# A nanobody against phosphoglycerate mutase

The starting design is a 125-residue nanobody (VHH) modelled against phosphoglycerate mutase, with all three of its CDR loops on the target.

Target sequence: MIFYLFRHGDTYCSKYGYPYGKQIESAEIIHDGVSQAKEIAAKLDKEEVGVIYSSPIKRCVQTVEIIKKEVPAIEVVFSQRLEEEKVSRGLENLKDLTQRIKAFLDEIKTVESEKVGVCSHGWPLAVIIAILKKRNILKFDLSNYPKCGELVLIDTE

Starting design: QVQLVESGGGSVQAGGSLRLSCAASGSTFPILTYGWFRQAPGKEREGVAALNLIDGKTYYADSVKGRFTVSLDNAKNTVYLQMNSLKPEDTALYYCAAYHEPVYGPRHPDDAYYWGQGTQVTVSA

In silico complex, binder last:
């Protein structure tokens, strides 16, 4: 299976480096984020990716809606397991985050698709990258923290 | 939970230097940004410096730019604030802060998730 990993398009917070705070669920992508989503859509279309699994958080929804508009044949499936980390809010710990990401990966291993897109946030994607590269998440390599507009490709076979 | 412990404060004459340390412990979830803040008597806490570990960039308030330098010792999980050419206006209680998010530039105190208890810096004329 080949994974095509990407964050939502840029928001004001991600572009200018602000914590989301109270806007963690409501923050919207900005004009640069729209352009990023269109560029990702073109790459996914060229690679013939047929499905995207996405976080249901607003900035991810907006990103995959743009991609769906650019490439109508792509199926979008939402998963709450792909939501942003809740460790900073005291609603989960690193073990809980890792477990929900492992559960997501175990679920999609049963699908027949050879190429899967994943739209999520910085920390869930960093955990996915660590798991797929067989790295210790406790010794997290900061190069695994993806940027908005970046498409990270991981071939597991 | 992240615990932050500042040290290295003290008294110095104007034009002198001090090096503050902030040791981070207790978290299994990585820190992506360290911040330094200060609070002078009777004033609000203000952002002084930040170190973003994702891009490796350092950021400074205009009032300290060129005089202060932030750095990290990854092996010790300790961030430093080197303060040179100190002025009486730099007299304050200095705080370390940490974020699980990339942050660009010094921020308002409301934005930090974790705080140390502070270390006093006093600069005499």
């Amino acid at each position: 299976m080949i994974f095509y990993l990407f964050r939502h398009g840029d928001t004001y917070c991600s572009k200018y480096g602000y914590p989301y705070g109270k806007q963690i669920e409501s923050a919207e992508i900005i004009h640069d984020g729209v352009s990023q989503a269109k560029e990702i859509a073109a790459k996914l279309d060229k690679e013939e990716v047929g499905v995207i699994y996405s976080s249901p958080i607003k900035r991810c929804v907006q990103t995959v809606e743009i991609i769906k508009k650019e490439v109508p044949a792509i199926e979008v499936v939402f998963s709450q397991r792909l939501e942003e980390e809740k460790v900073s809010r005291g609603l989960e710990n690193l073990k809980d985050l890792t477990q929900r990401i492992k559960a997501f990966l175990d679920e999609i291993k049963t699908v027949e698709s050879e190429k899967v897109g994943v739209c999520s946030h910085g920390w869930p994607l960093a955990v996915i990258i660590a798991i797929l590269k067989k790295r210790n998440i406790l010794k997290f390599d900061l190069s695994n923290y993806p940027k908005c507009g970046e498409l990270v490709l991981i071939d597991t076979e | 939970q992240v615990q932050l412990v500042e040290s290295g404060g003290g008294s110095v004459q104007a034009g002198g230097s001090l090096r503050l340390s902030c040791a981070a412990s207790g978290s299994t979830f990585p820190i992506l940004t360290y911040g330094w803040f200060r609070q002078a008597p009777g004033k609000e806490r203000e952002g002084v410096a930040a170190l973003n570990l994702i891009d490796g960039k350092t950021y400074y308030a205009d009032s300290v730019k060129g005089r202060f330098t932030v750095s990290l010792d990854n092996a010790k999980n300790t961030v430093y604030l080197q303060m040179n050419s100190l002025k009486p206006e730099d007299t304050a209680l200095y705080y370390c802060a940490a974020y699980h998010e990339p942050v660009y530039g010094p921020r308002h105190p409301d934005d930090a998730y974790y705080w140390g208890q502070g270390t006093q810096v006093t600069v005499s004329a």

Residues are numbered sequentially along each chain, with no antibody scheme applied. CDR1 sits on a largely hydrophobic surface around the target's Trp123, with Glu85 and Val87 nearby. CDR2 rests on the target's Leu142 and Tyr145. CDR3 reaches the target's Ser88 and Trp123 and also follows its Lys15 to Tyr20 segment, where several binder side chains gather around Pro19.

Every structure and outcome here is computed, and none comes from an assay. Each variant is made from the best design so far, called the parent, and is compared with it.

## The target's Pro19 loop and Trp123 surface

The first variant changes binder valine 103 to proline. In the parent, this CDR3 valine lies against the target's Pro19. With this mutation, predicted binding suffers badly. No reliable pose emerges, so the cause can only be inferred: proline restricts the backbone and removes its amide hydrogen, which may keep CDR3 from following the target loop.

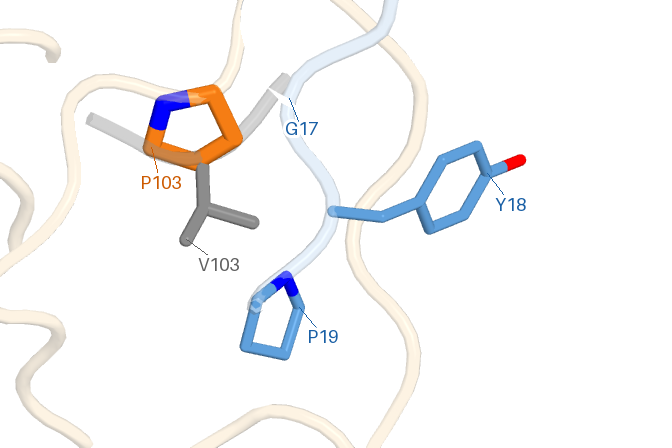
Binder valine 103 to proline beside target Gly17, Tyr18 and Pro19, with the old side chain in gray, the new one in orange and the target's residues in blue. Each close-up shows one of several predicted models, with close polar atoms joined by dashes; only those that persist from model to model count as bonds in the text.

In CDR1, the next mutation is phenylalanine 29 to tryptophan. The phenylalanine touches the target's Glu85, Val87, Leu94, Leu97 and Trp123. In this variant, the modelled interaction with the target is weakened. The tryptophan's placement is uncertain, but its larger double ring may be too bulky for the space among these residues.

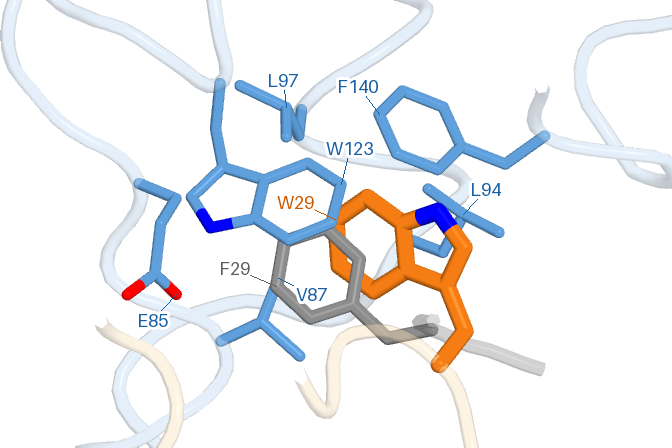
Binder phenylalanine 29 to tryptophan, with target Glu85, Val87, Leu94, Leu97, Trp123 and Phe140.

Another variant changes binder valine 103 to threonine, again replacing the side chain that meets the target's Pro19. If this mutation is introduced, binding is predicted to weaken greatly, and the binder has no dependable pose. Threonine is nearly the shape of valine, with a hydroxyl in place of one methyl group. The result therefore suggests that this position needs a nonpolar surface, perhaps because a hydroxyl would give up water without finding a hydrogen-bond partner.

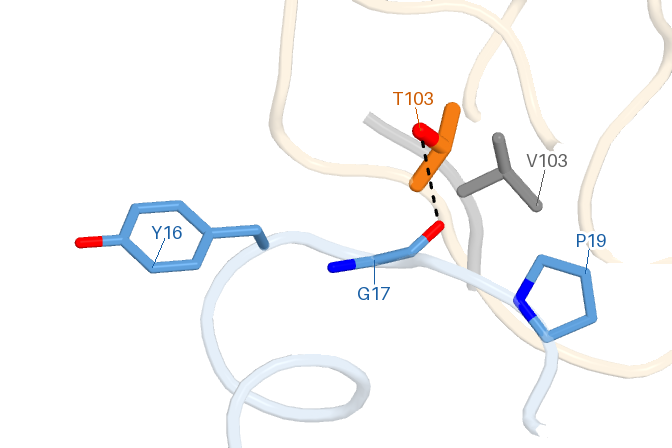
Binder valine 103 to threonine, with target Tyr16, Gly17 and Pro19.

Nearby in CDR3 comes glutamate 101 to valine. The glutamate rests against the target's Pro19 and forms a hydrogen bond to the backbone of Tyr20. Once valine is in the sequence, expected affinity is lower. Its contacts cannot be assigned with confidence, but a valine side chain cannot make that hydrogen bond, and this is a likely cost.

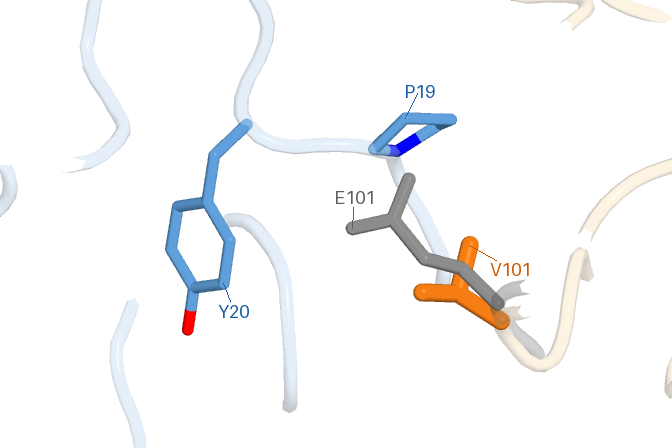
Binder glutamate 101 to valine, with target Pro19 and Tyr20.

## Across the three CDR loops

One variant combines leucine 53 to phenylalanine in CDR2 with tyrosine 99 to glutamate in CDR3. The leucine touches the target's Leu142, and the tyrosine its Pro19. As for this pair, computed binding suffers heavily, leaving no trustworthy pose. A rigid ring may fit poorly at 53, or a carboxylate may be a poor substitute for an aromatic face against proline. Neither mutation is tested alone, so the loss cannot be assigned to either.

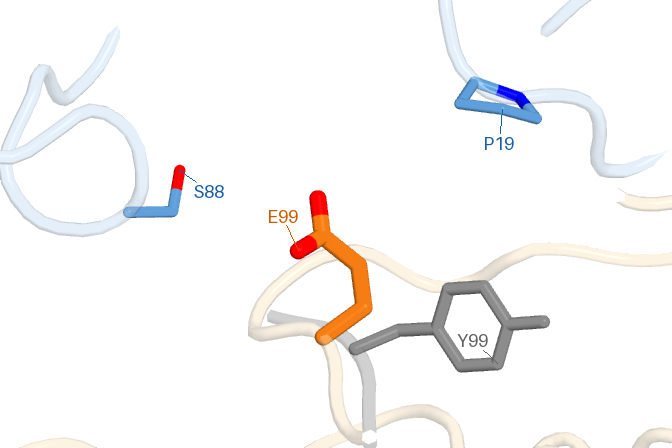
Binder tyrosine 99 to glutamate, with target Pro19 and Ser88.

Changing binder glutamate 101 to arginine reverses the charge of the residue that contacts the target's Pro19 and Tyr20 backbone. In the arginine variant, the predicted interaction is weakened, and the pose is unsettled. Glutamate can accept a hydrogen bond from a backbone amide, whereas arginine's side chain is a donor. Loss of that acceptor would account for both the valine and arginine results.

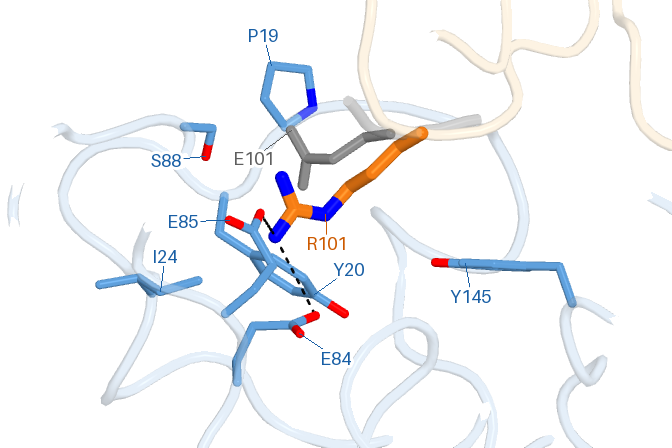
Binder glutamate 101 to arginine, with target residues including Pro19, Tyr20, Glu84 and Glu85.

Back in CDR1, the mutation is proline 30 to lysine. The proline sits against the target's Trp123. If lysine is introduced here, binding is expected to weaken sharply. The model gives no firm placement to inspect, though a plausible reason is the cost of bringing a charged amine onto a mostly hydrophobic surface.

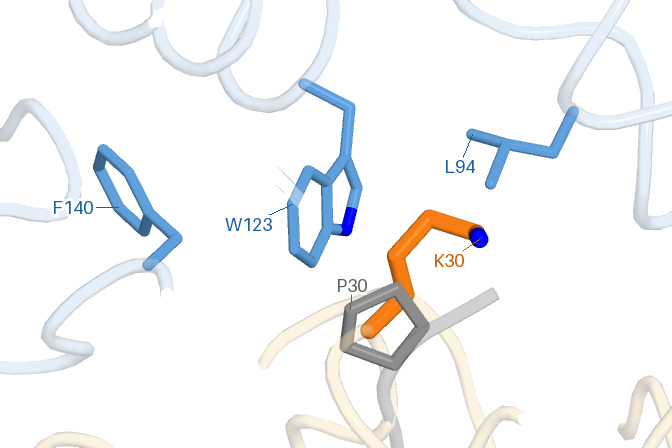
Binder proline 30 to lysine, with target Leu94, Trp123 and Phe140.

The next variant pairs binder isoleucine 54 to glycine with valine 103 to arginine. The isoleucine lies against the target's Leu142 and Tyr145, and the valine against its Pro19. Once both mutations are present, predicted affinity is much lower, with no convincing bound arrangement. Glycine removes a hydrophobic side chain, while arginine puts a long, charged one where even threonine is disfavored. Either or both could be responsible.

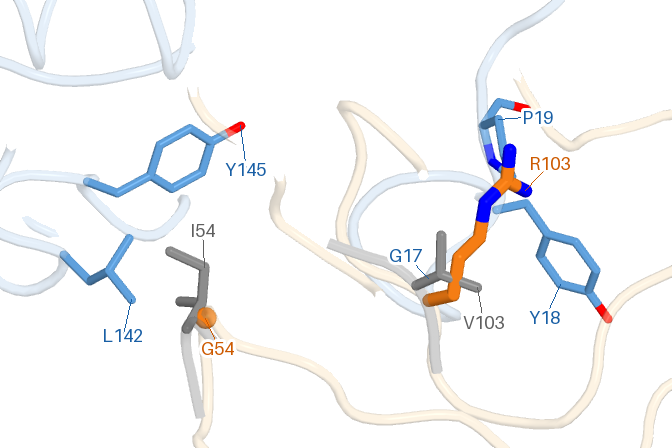
Binder isoleucine 54 to glycine and valine 103 to arginine, laid onto the parent's pose, with target Gly17, Tyr18, Pro19, Leu142 and Tyr145.

In CDR3, proline 102 to tyrosine replaces a residue that touches the target's Tyr145. In this case, modelled binding suffers severely, and the new contacts are unresolved. The proline may hold a bend that positions its neighbors along the target, or there may be too little room for a tyrosine ring. The starting design remains the parent.

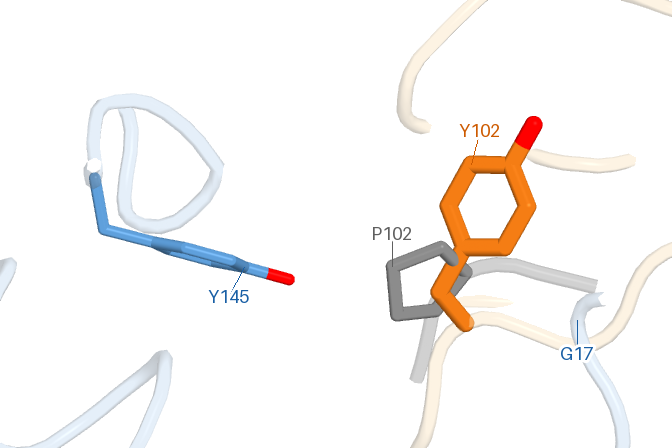
Binder proline 102 to tyrosine, with target Gly17 and Tyr145.

Binder phenylalanine 29 to serine removes the ring that contacts the target's Glu85, Val87, Leu94, Leu97 and Trp123. In the serine variant, the computed interaction is roughly preserved, and the mutation is not carried forward. Ser29 forms a hydrogen bond to the backbone of the target's Leu138, while binder His100 gains contact with the target's Glu85. These changes may offset the lost packing. Taken with the tryptophan result, this suggests that position 29 tolerates shrinking better than growing, however extensive the phenylalanine's contacts look.

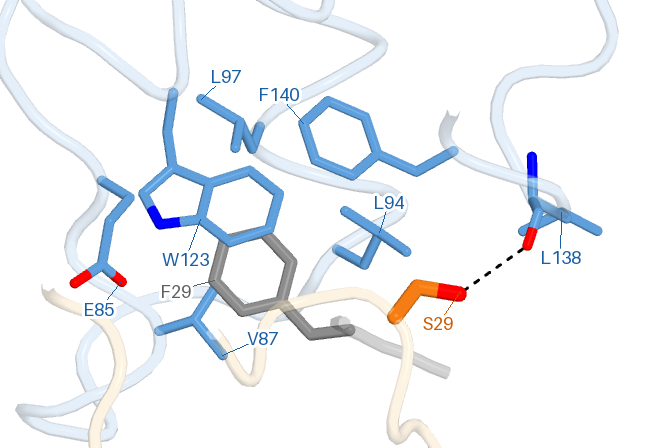
Binder phenylalanine 29 to serine, with target residues including Glu85, Leu94, Trp123 and Leu138.

## Around the target's Pro19, Ser88 and Glu85

Two CDR3 mutations come together: valine 103 to isoleucine and tyrosine 113 to histidine. The valine touches the target's Pro19, and the tyrosine its Ser88. If both are introduced, binding is predicted to improve, and this variant becomes the parent. Ile103 spreads across the target's Gly17, Tyr18 and Pro19, while His113 keeps the Ser88 contact. Isoleucine retains valine's branching and nonpolar character while reaching one carbon farther, which fits the earlier results at 103. That is a plausible explanation, but its contribution cannot be separated from the histidine's.

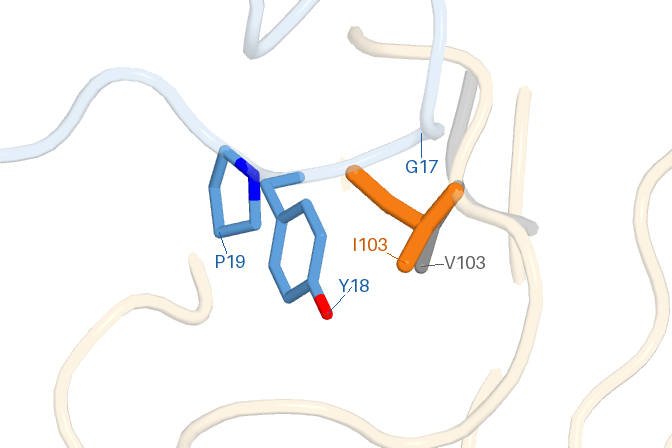
Binder valine 103 to isoleucine, with target Gly17, Tyr18 and Pro19.

On this new parent, proline 30 to methionine alters the CDR1 residue resting on the target's Trp123. Once methionine is in the sequence, expected affinity is higher, and the mutation is carried forward. Met30 touches the target's Glu85, Val87 and Trp123, and its backbone forms a hydrogen bond with Trp123. Binder Phe29 leaves the target's Glu85, Val87 and Leu97 and picks up Leu138. Binder His100 now both touches Glu85 and hydrogen-bonds to it. Methionine and lysine are both long and flexible, so their opposite outcomes suggest that reach helps here when the side chain is uncharged.

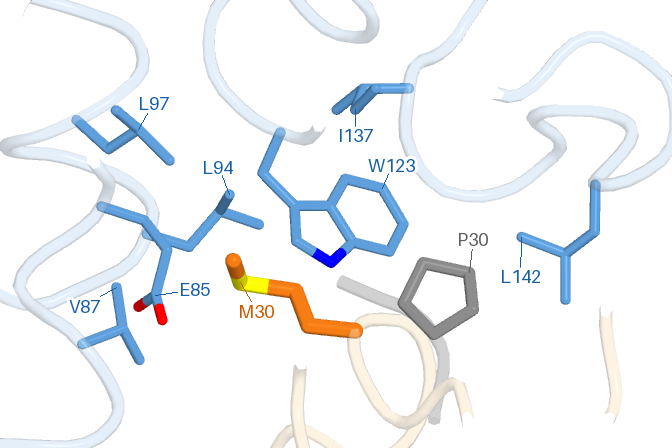
Binder proline 30 to methionine, with target residues including Glu85, Val87, Leu94 and Trp123.

## CDR3 along the target's Lys15 to Tyr18

The next mutation is binder tyrosine 104 to arginine. In the parent, the tyrosine lies against the target's Tyr16 and Gly17, and its backbone hydrogen-bonds to that of Gly17. With this mutation, predicted binding improves, and the variant becomes the parent. Arg104 keeps those contacts and adds a hydrogen bond to the backbone of the target's Lys15. Elsewhere, binder Leu53 regains contact with the target's Leu142, and binder Arg107 meets the target's Pro19 as binder Pro109 loses touch with it. Backbone carbonyls at the end of a helix often lack partners, so a long, positively charged donor probably suits this spot.

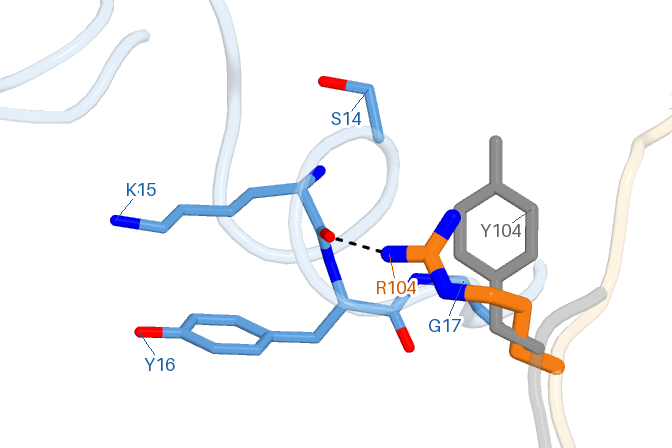
Binder tyrosine 104 to arginine, with target Ser14, Lys15, Tyr16 and Gly17.

Binder glycine 105 to glutamine adds a side chain where the parent has no consistent target contact. In this variant, the modelled interaction is about the same, so the parent is retained. Gln105 hydrogen-bonds to the backbone of the target's Tyr16 and touches Tyr18, while binder Arg104 gains a hydrogen bond to the target's Ser14 backbone. However, binder Arg107 loses its hydrogen bonds to the Tyr16 backbone and to Tyr18, and binder Leu53 loses the target's Leu142. The glutamine appears to take over partners that were already engaged, for little net change.

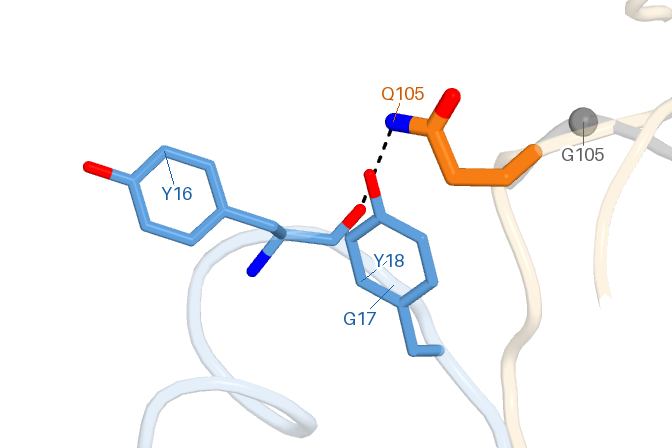
Binder glycine 105 to glutamine, with target Tyr16, Gly17 and Tyr18.

## CDR1 at the target's Trp123, Leu142 and Tyr145

Binder leucine 32 to aspartate replaces a side chain that sits among the target's Trp123, Leu142 and Tyr145. If aspartate is introduced, computed binding weakens greatly, and the mutation is dropped. No reliable pose is available. The likely problem is that a short, charged side chain gives up leucine's packing and is costly to bury among aromatic and aliphatic groups.

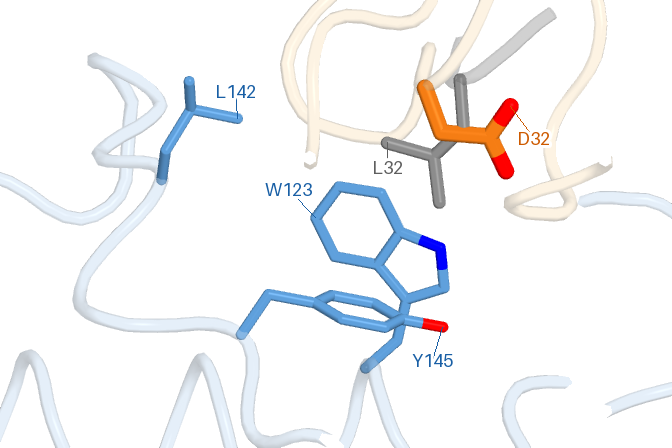
Binder leucine 32 to aspartate, with target Trp123, Leu142 and Tyr145.

## The whole interface

The best design overall carries proline 30 to methionine, valine 103 to isoleucine, tyrosine 104 to arginine and tyrosine 113 to histidine. It is predicted to bind far better than the starting design, and its interface is modelled with confidence.

Final design: QVQLVESGGGSVQAGGSLRLSCAASGSTFMILTYGWFRQAPGKEREGVAALNLIDGKTYYADSVKGRFTVSLDNAKNTVYLQMNSLKPEDTALYYCAAYHEPIRGPRHPDDAHYWGQGTQVTVSA

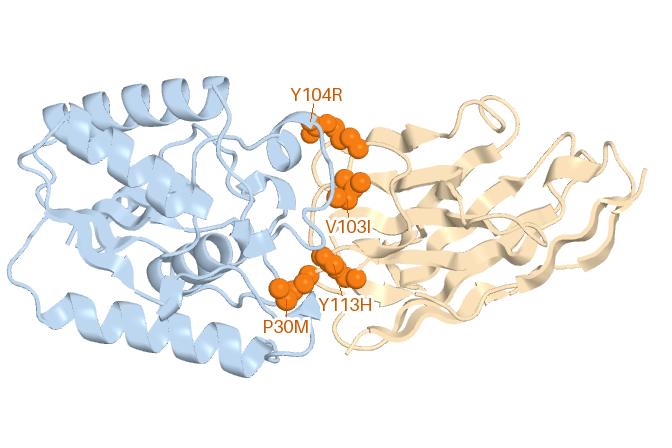
The final complex, with the target in pale blue, the binder in pale orange and the side chains that differ from the start as orange spheres.

On the target's Trp123, Leu142 and Tyr145 surface, the predictions favor nonpolar binder side chains, particularly methionine at 30 and leucine at 32. Binder Leu53 and Ile54 complete this patch, though neither is varied alone. Position 29 accepts phenylalanine or, in the starting design, serine. Binder His100 supplies a hydrogen bond to the target's Glu85 and joins His113 against the target's Ser88.

Along the target's Lys15 to Tyr20 segment, the predictions favor packing around Pro19 together with hydrogen bonds to the backbone. In the binder, that means glutamate at 101, a branched hydrophobic residue at 103 and arginine at 104, supported by the contacts of Tyr99, Arg107 and Asp111. Proline is favored over tyrosine at 102, possibly for loop shape, as it makes no steady contact in the final complex.

The changes to avoid, according to the predictions, are charge at binder positions 30 and 32, extra bulk at 29 and 102, loss of the carboxylate at 101, and proline or a polar side chain at 103. New hydrogen bonds that displace existing ones, as at 105, are expected to add little.